Substitutions in a minibinder against an EthD domain-containing protein

An arginine stands out among the isoleucines of one helix in the target, an EthD domain-containing protein from Bacteroidota. With neighbouring strands and loops, this helical surface forms the site for a 63-residue minibinder of two helices.

Target sequence: MNSMPKYLLMALALISLIACKTSQVSTTPSPAAGMFKVAILYPNGDDKTFDMDYYEKKHMPMVAGHLGSNLKFYEIDKGTAGRTPADKVPFVAIGYFYISDVAEYNKAIAQNRDAIIGDIKNYTNIQPVINISEIRQVVGNNTK

Starting binder: MMTYEEAKAELDRKMDEVDEEFTKLVEANKGDPRAKIALANWYMEKALDYAFALWDLEKAFAQ

Modelled complex:
């Protein structure tokens, strides 16, 4: 038989959990364990071109719009160095999407395929390599 | 020798088959978390292959 004390204890536990969750809210997006990370890697090569300005100002904002609230944030990286000064950078650019739900990501890409994938020719002739991974840990030097 | 329209129709048909198969696999595997990642990789690979094949086709007929 459930009693009022039992429901009161459950309510107090829920309030405590809510209070803990609201005590520290970062306004800066950050990676967290349990998110998935979609890496869009653009391999370097002979006769490869990449319009970083278009990628930054047109393509990635458009894709972010299609991903909606499933996208927590994204990053755009520029390749800066290879193993030696004489070597090409291995990837001219890397885009990262940080998402919570891979199935929703797949749906968004499929539903907007022509807009997203068809836009690639407007900034590069590089066919990207895609990698989806789960963030297992995030460890900072100063956890604050 | 294929015309542009015939070559494009074949690429489109192949991508339509991919879209149909994707729909079936999503439904068949909706209870399997690992299948979601595999489907994501598979679909993205096929979609990129289609886009770059179409782009190559357009360049070939622009000559």
């Amino acid at each position: 038989m459930n009693s009022m004390p039992k429901y009161l204890l459950m309510a107090l536990a829920l309030i405590s959990l809510i209070a803990c969750k609201t005590s520290q809210v970062s306004t800066t997006p950050s990676p967290a364990a349990g998110m998935f990370k979609v890496a869009i890697l653009y391999p370097n090569g002979d006769d490869k071109t990449f319009d970083m300005d278009y990628y930054e100002k047109k393509h990635m904002p458009m894709v972010a719009g299609h991903l909606g609230s499933n996208l927590k944030f994204y990053e755009i990286d520029k390749g800066t160095a290879g193993r030696t000064p004489a070597d090409k950078v291995p990837f001219v650019a890397i885009g990262y999407f940080y998402i919570s739900d891979v199935a929703e990501y797949n749906k968004a890409i499929a539903q907007n395929r022509d807009a997203i994938i068809g836009d690639i020719k407007n900034y590069t002739n590089i066919q990207p390599v895609i990698n989806i991974s789960e963030i297992r840990q995030v460890v900072g030097n100063n956890t604050k | 020798m294929m015309t542009y329209e015939e070559a494009k129709a074949e690429l489109d048909r192949k991508m339509d088959e991919v879209d149909e198969e994707f729909t079936k696999l999503v439904e068949a595997n909706k209870g399997d978390p690992r299948a979601k990642i595999a489907l994501a990789n598979w679909y993205m690979e096929k979609a990129l292959d289609y886009a770059f094949a179409l782009w190559d086709l357009e360049k070939a007929f622009a000559q």

All structures and binding effects here are computed rather than measured. Each mutant is built on and compared with the reference, the best design so far, which at first is the starting binder. Residues numbered above 63, such as that arginine, R113, always belong to the target.

1. Would F52P+W55D be expected to raise or lower binding to the target? Prediction: Lower it sharply, most likely. In the binder's second helix, F52 lies against target I120, I126, Q127 and P128, and W55 against K121. The mutant cannot be placed reliably on the target. Losing both rings and putting proline in a helix are plausible causes, but their effects cannot be separated.

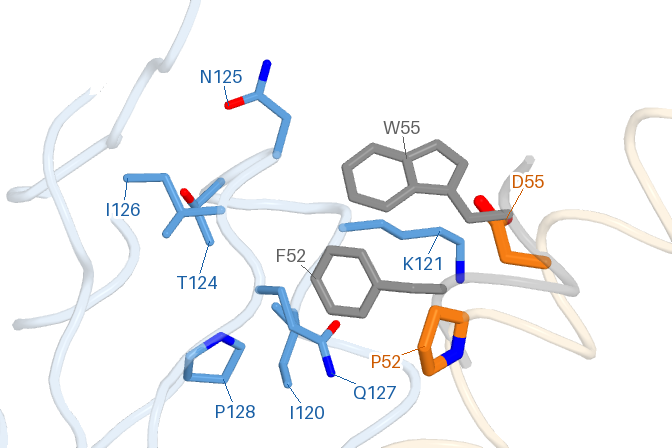
F52P+W55D beside target I120, K121 and T124 through P128, with old side chains gray, new ones orange and target residues blue. These views use one predicted model apiece and draw its polar contacts as dashes; the text follows the consensus of the predictions, so the two can differ.

2. Does L48P weaken or strengthen the modelled association? Prediction: Weakens it greatly. Binder L48, in the middle of the second helix, rests on target Q127, P128 and I130, whereas the mutant has no dependable bound structure. Proline lacks the backbone NH that a helix needs, so it probably distorts this segment while also removing nonpolar bulk.

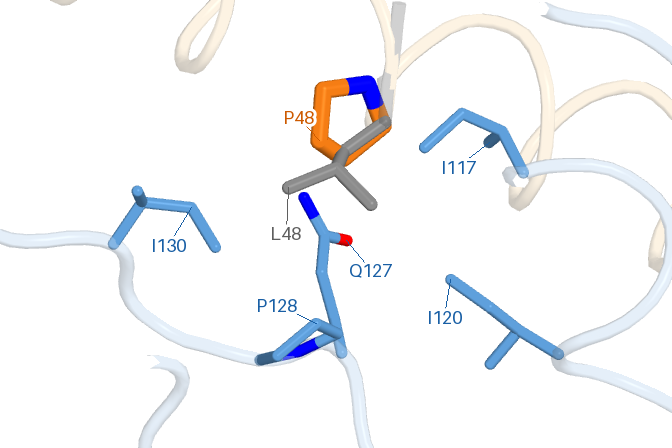
L48P, overlaid on the reference pose, near target I117, I120, Q127, P128 and I130.

3. What is L48Y+F52G expected to do to binding? Prediction: It weakens binding severely. Binder L48 and F52, a turn apart, both cover target Q127 and P128, and with both replaced the docking becomes uncertain. Glycine removes a whole ring and loosens helices, making it the likelier culprit, though neither substitution is tested alone.

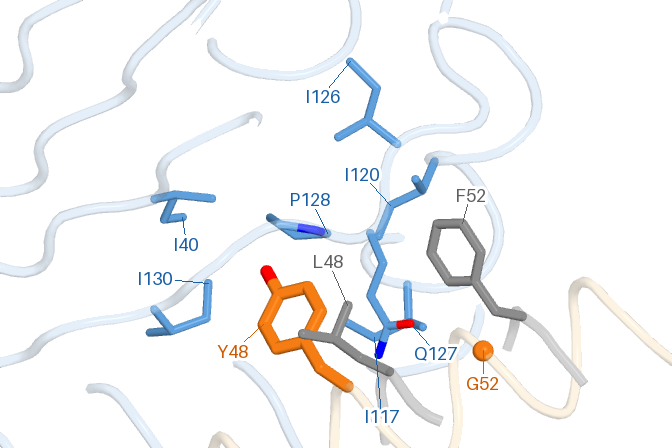
L48Y+F52G with target I40, I117, I120, I126, Q127, P128 and I130.

4. Would E58D strengthen the binder's modelled grip? Prediction: No, binding stays roughly where it was. Neither glutamate nor the shorter aspartate keeps a lasting target contact from this spot late in the second helix, which probably explains the indifference. The reference keeps E58.

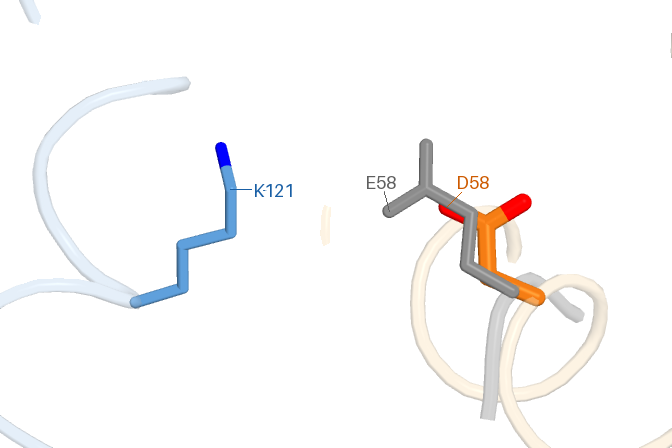
E58D with target K121.

5. Relative to the reference, should I37R+L48K raise or lower predicted binding? Prediction: Lower it, by a wide margin. Binder I37 sits among the target's F36, V102 and I132, and L48 meets Q127, P128 and I130. No trustworthy complex emerges for the mutant. Burying positive charges against these largely nonpolar patches is probably costly, though either substitution could dominate.

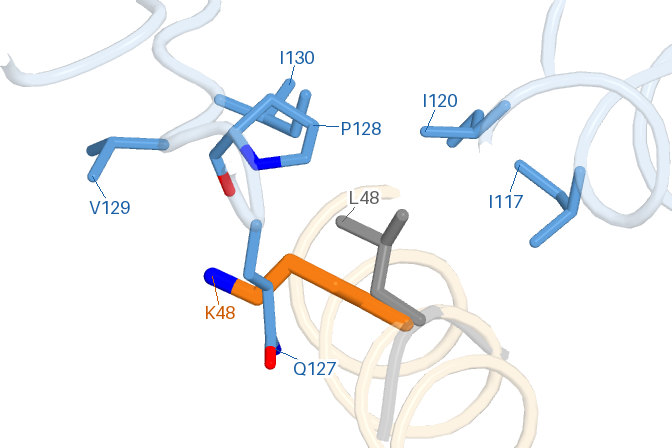
L48K, overlaid on the reference pose, near target I117, I120 and Q127 through I130.

6. Does D19P weaken or strengthen the computed association? Prediction: Weakens it. D19, in the binder's first helix, forms a salt bridge with target R113, while the mutant's placement is unresolved. Proline cannot supply that charge and may also bend the helix, so the loss need not reflect the salt bridge alone.

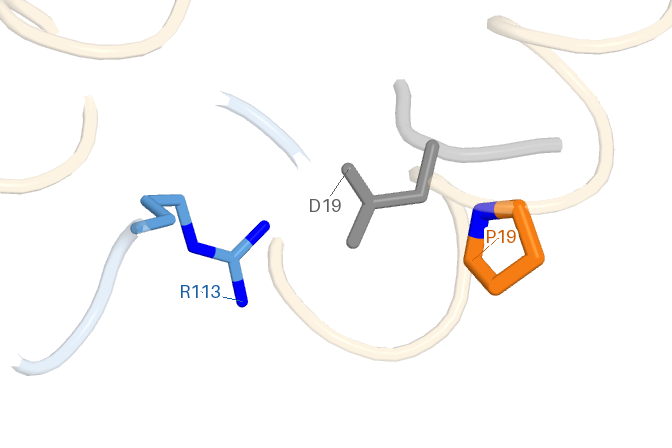
D19P, overlaid on the reference pose, with target R113.

7. What does F22Y+E58A do to predicted binding? Prediction: Nothing notable; binding holds steady. F22, in the binder's first helix, leans on target N106 and A110, but tyrosine makes no persistent contact, and position 58 makes none before or after. Binder M44 replaces A51 against target I117. The contacts of F22 appear dispensable here, and the reference stands.

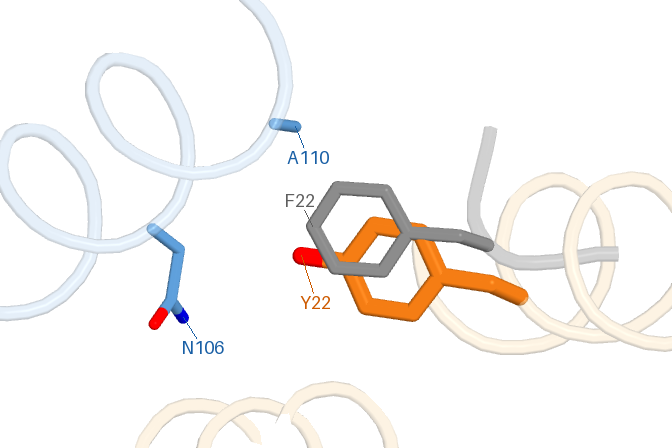
F22Y with target N106 and A110.

8. Would F22S+F52H be expected to tighten the binder's hold? Prediction: No, it loosens the hold greatly. The binder gives up the phenyl rings facing target N106 and A110 and the patch around I120 and P128, and no convincing bound arrangement remains. Smaller, more polar side chains probably cover these surfaces poorly, but the blame cannot be divided.

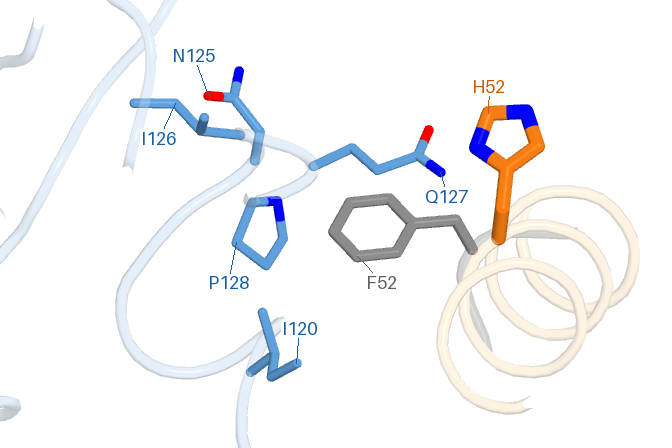
F52H with target I120 and N125 through P128.

9. Would A51E be expected to raise or lower binding? Prediction: Neither; it would likely leave binding unchanged. Binder A51 touches target I117 from the second helix. Glutamate keeps that contact and reaches G118, while binder M44 also meets I117. The added contacts bring no evident benefit, and A51 stays.

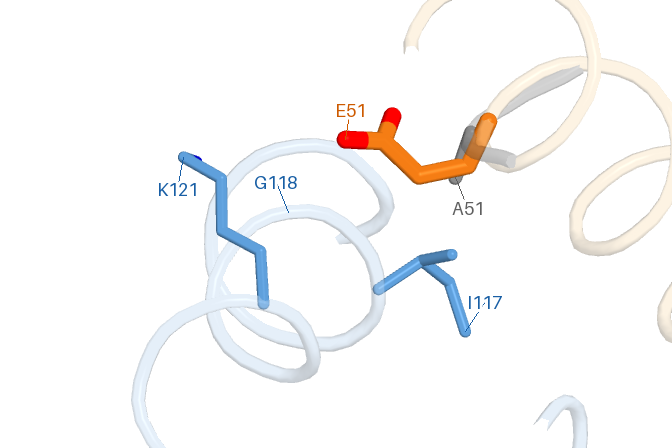
A51E with target I117, G118 and K121.

10. Does L48F weaken or strengthen the modelled association? Prediction: Strengthens it. Like leucine, phenylalanine rests on target Q127 and P128, but it trades I130 for I117 and I120, and binder Y50 now meets I117 too. In this setting the larger ring seems to span the gap between the target's loop and helix more fully. This mutant becomes the reference.

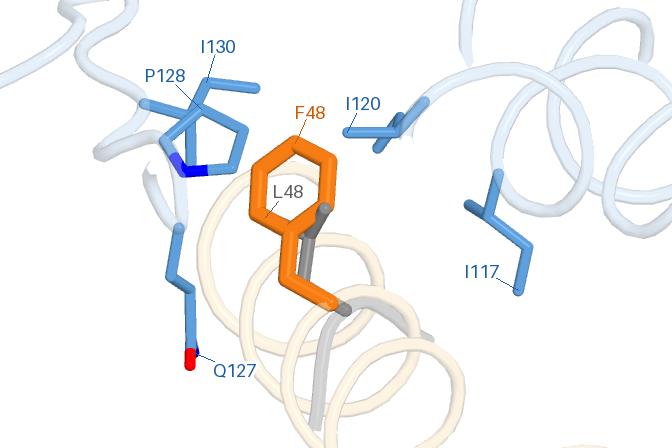
L48F with target I117, I120, Q127, P128 and I130.

11. What is F22D expected to do to binding? Prediction: It weakens binding greatly. Aspartate loses the ring's contacts with target N106 and A110. Binder M15 and D19 also let go of R113, which meets Y43 and M44 instead. Since tyrosine gives up the same local contacts harmlessly in mutant 7, the likelier problem is a short, charged residue unsettling the first helix.

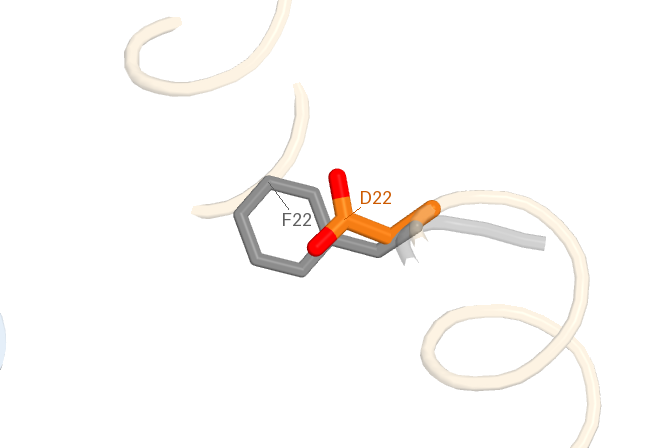
F22D, with the earlier binder overlaid on the new pose and no target residue near enough to draw.

12. Would P33Q+K36Q strengthen the binder's predicted grip? Prediction: Yes, by a large margin. At the start of the second helix, binder P33 has no stable target partner, whereas Q33 lies against the target's F36 and V102 and hydrogen-bonds to D101 and the V102 backbone. Binder Q36 keeps lysine's contacts with V102 and A103 and its backbone hydrogen bond to N106, and adds a further hydrogen bond to N106, which binder V26 now touches. Amides both donate and accept hydrogen bonds, which probably suits this polar rim. The substitutions share the credit and both enter the reference.

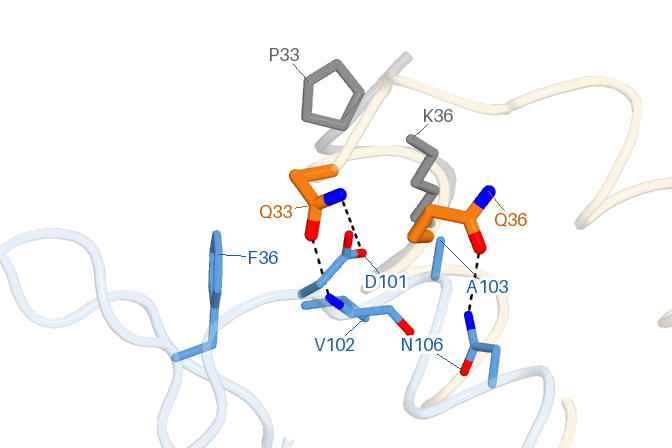
P33Q+K36Q with target F36, D101, V102, A103 and N106.

13. Relative to the reference, should Y43R+E58L raise or lower computed binding? Prediction: Lower it steeply, most likely. Binder Y43 lies across target I109, A110 and R113, and arginine instead brings a positive charge close to R113. Position 58 loses only a glancing contact with K121 and tolerates other substitutions, so repulsion and lost packing at 43 are the probable causes. A new salt bridge from binder D16 to R113 does not compensate.

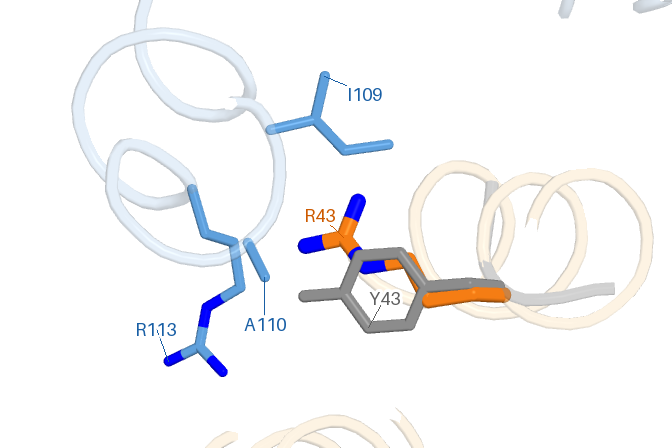
Y43R with target I109, A110 and R113.

14. Does A40D+F52Y weaken or strengthen the predicted association? Prediction: Does neither. Binder position 40 shifts from target Y105 to I132, and Y52 retains only Q127 of the broad patch under F52. Binder D49 loses its hydrogen bond to Q127, while F48 gains I130 and M44 moves from I109 to I117. Gains may offset losses, but the contacts do not settle this. Neither substitution is kept.

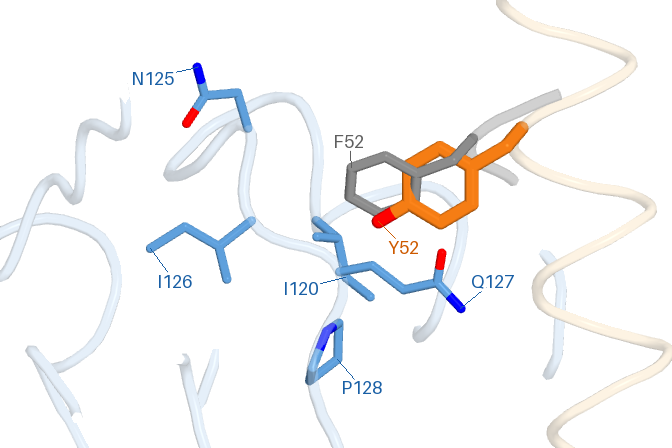
F52Y with target I120 and N125 through P128.

15. What does A40N+F48Y do to modelled binding? Prediction: It strengthens binding. Where binder A40 touches target Y105, asparagine hydrogen-bonds to N106 and contacts I132. Binder Y48 keeps phenylalanine's contacts with I117, I120, Q127 and P128 and adds I130, although Y43 and A47 no longer press against R113. The new hydrogen bond, the wider coverage or both may be responsible. The pair joins the reference.

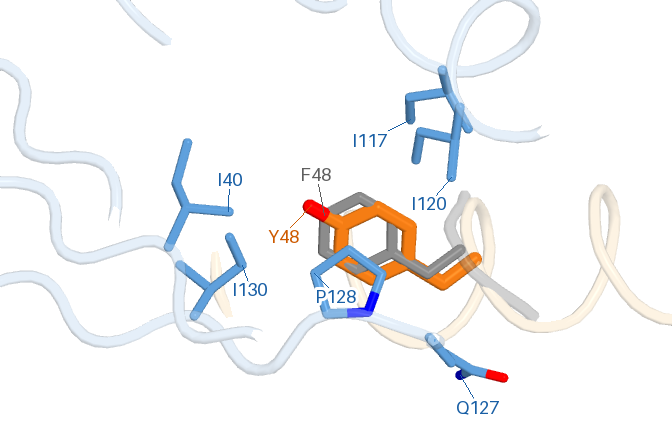
F48Y with target I40, I117, I120, Q127, P128 and I130.

16. Would K30P+Y48L be expected to strengthen the grip? Prediction: No, binding stays about the same. Leucine keeps target Q127 and P128 but loses I117, I120 and I130. In the binder's loop, K30 grazes A103 and proline grazes D101 as well, while binder E27 gains a salt bridge with K107. That gain might mask a cost of losing the ring, but neither effect is isolated. The reference is unchanged.

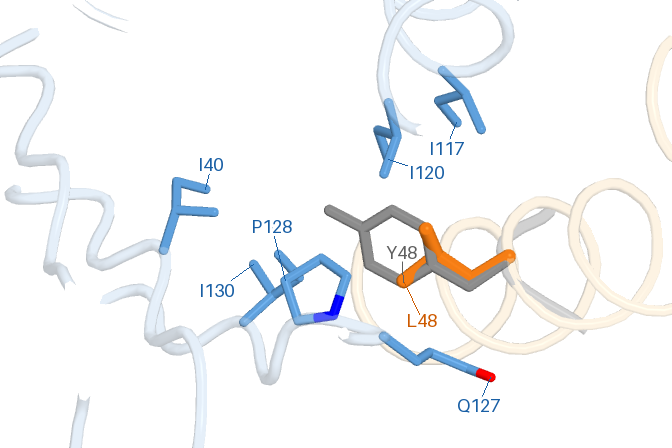
Y48L with target I40, I117, I120, Q127, P128 and I130.

17. Would Q36I be expected to raise or lower binding? Prediction: Lower it greatly, most likely. Isoleucine preserves the contacts with target V102 and A103 and the backbone hydrogen bond to N106, but its side chain cannot hydrogen-bond. Binder Q33 also loses its bonds to D101 and V102, and V26 leaves N106. The branched, nonpolar side chain seems to disturb the surrounding polar network, so Q36 stays.

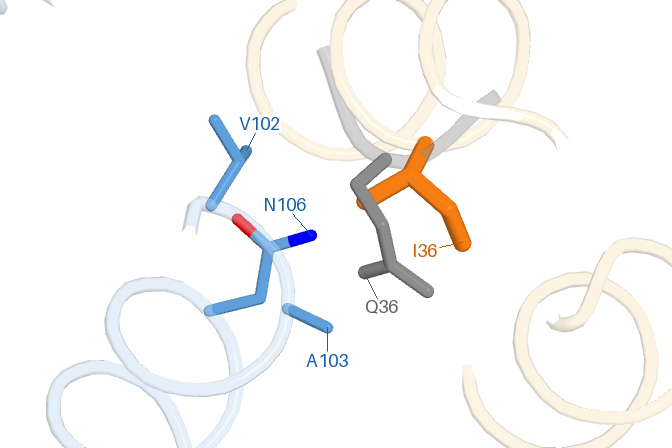
Q36I with target V102, A103 and N106.

The best design overall is mutant 15, which carries P33Q+K36Q+A40N+L48Y relative to the start. It is predicted to bind far better than the starting binder, with a confidently modelled interface.

Final binder: MMTYEEAKAELDRKMDEVDEEFTKLVEANKGDQRAQIALNNWYMEKAYDYAFALWDLEKAFAQ

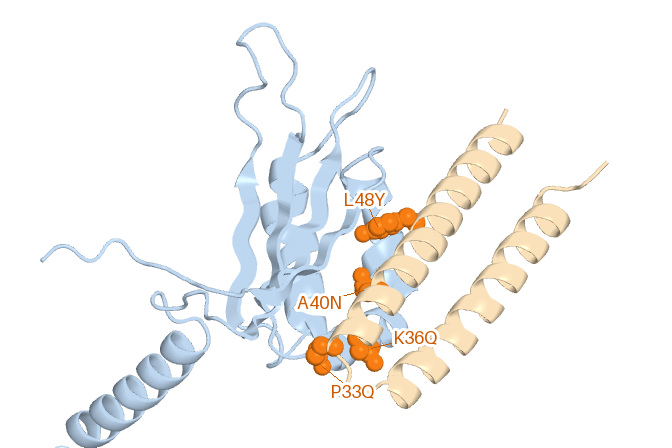
The whole final complex, with the target pale blue, the binder pale orange and side chains that differ from the start as orange spheres.

The predictions favor a binder whose second helix carries most of the interface. Near its start they favor amides: glutamines at 33 and 36 for target D101, V102 and N106, and asparagine at 40, which is assessed only together with Y48. Farther along, they favor an aromatic ring at 48 between target I117, I120 and P128, although leucine does as well alongside K30P. The best design also keeps nonpolar I37 and M44, rings at 43, 52 and 55, and D49 facing target Q127, while the first helix offers M15 and acidic D19 to R113 and retains a ring at 22.

Binder position 51 accepts glutamate, and 58 appears tolerant. The predictions argue against proline within the helices at 19 or 48, aspartate at 22 and isoleucine at 36. On the less direct evidence of paired substitutions, they also discourage positive charge at 37, 43 or 48, and proline, glycine or histidine at 52.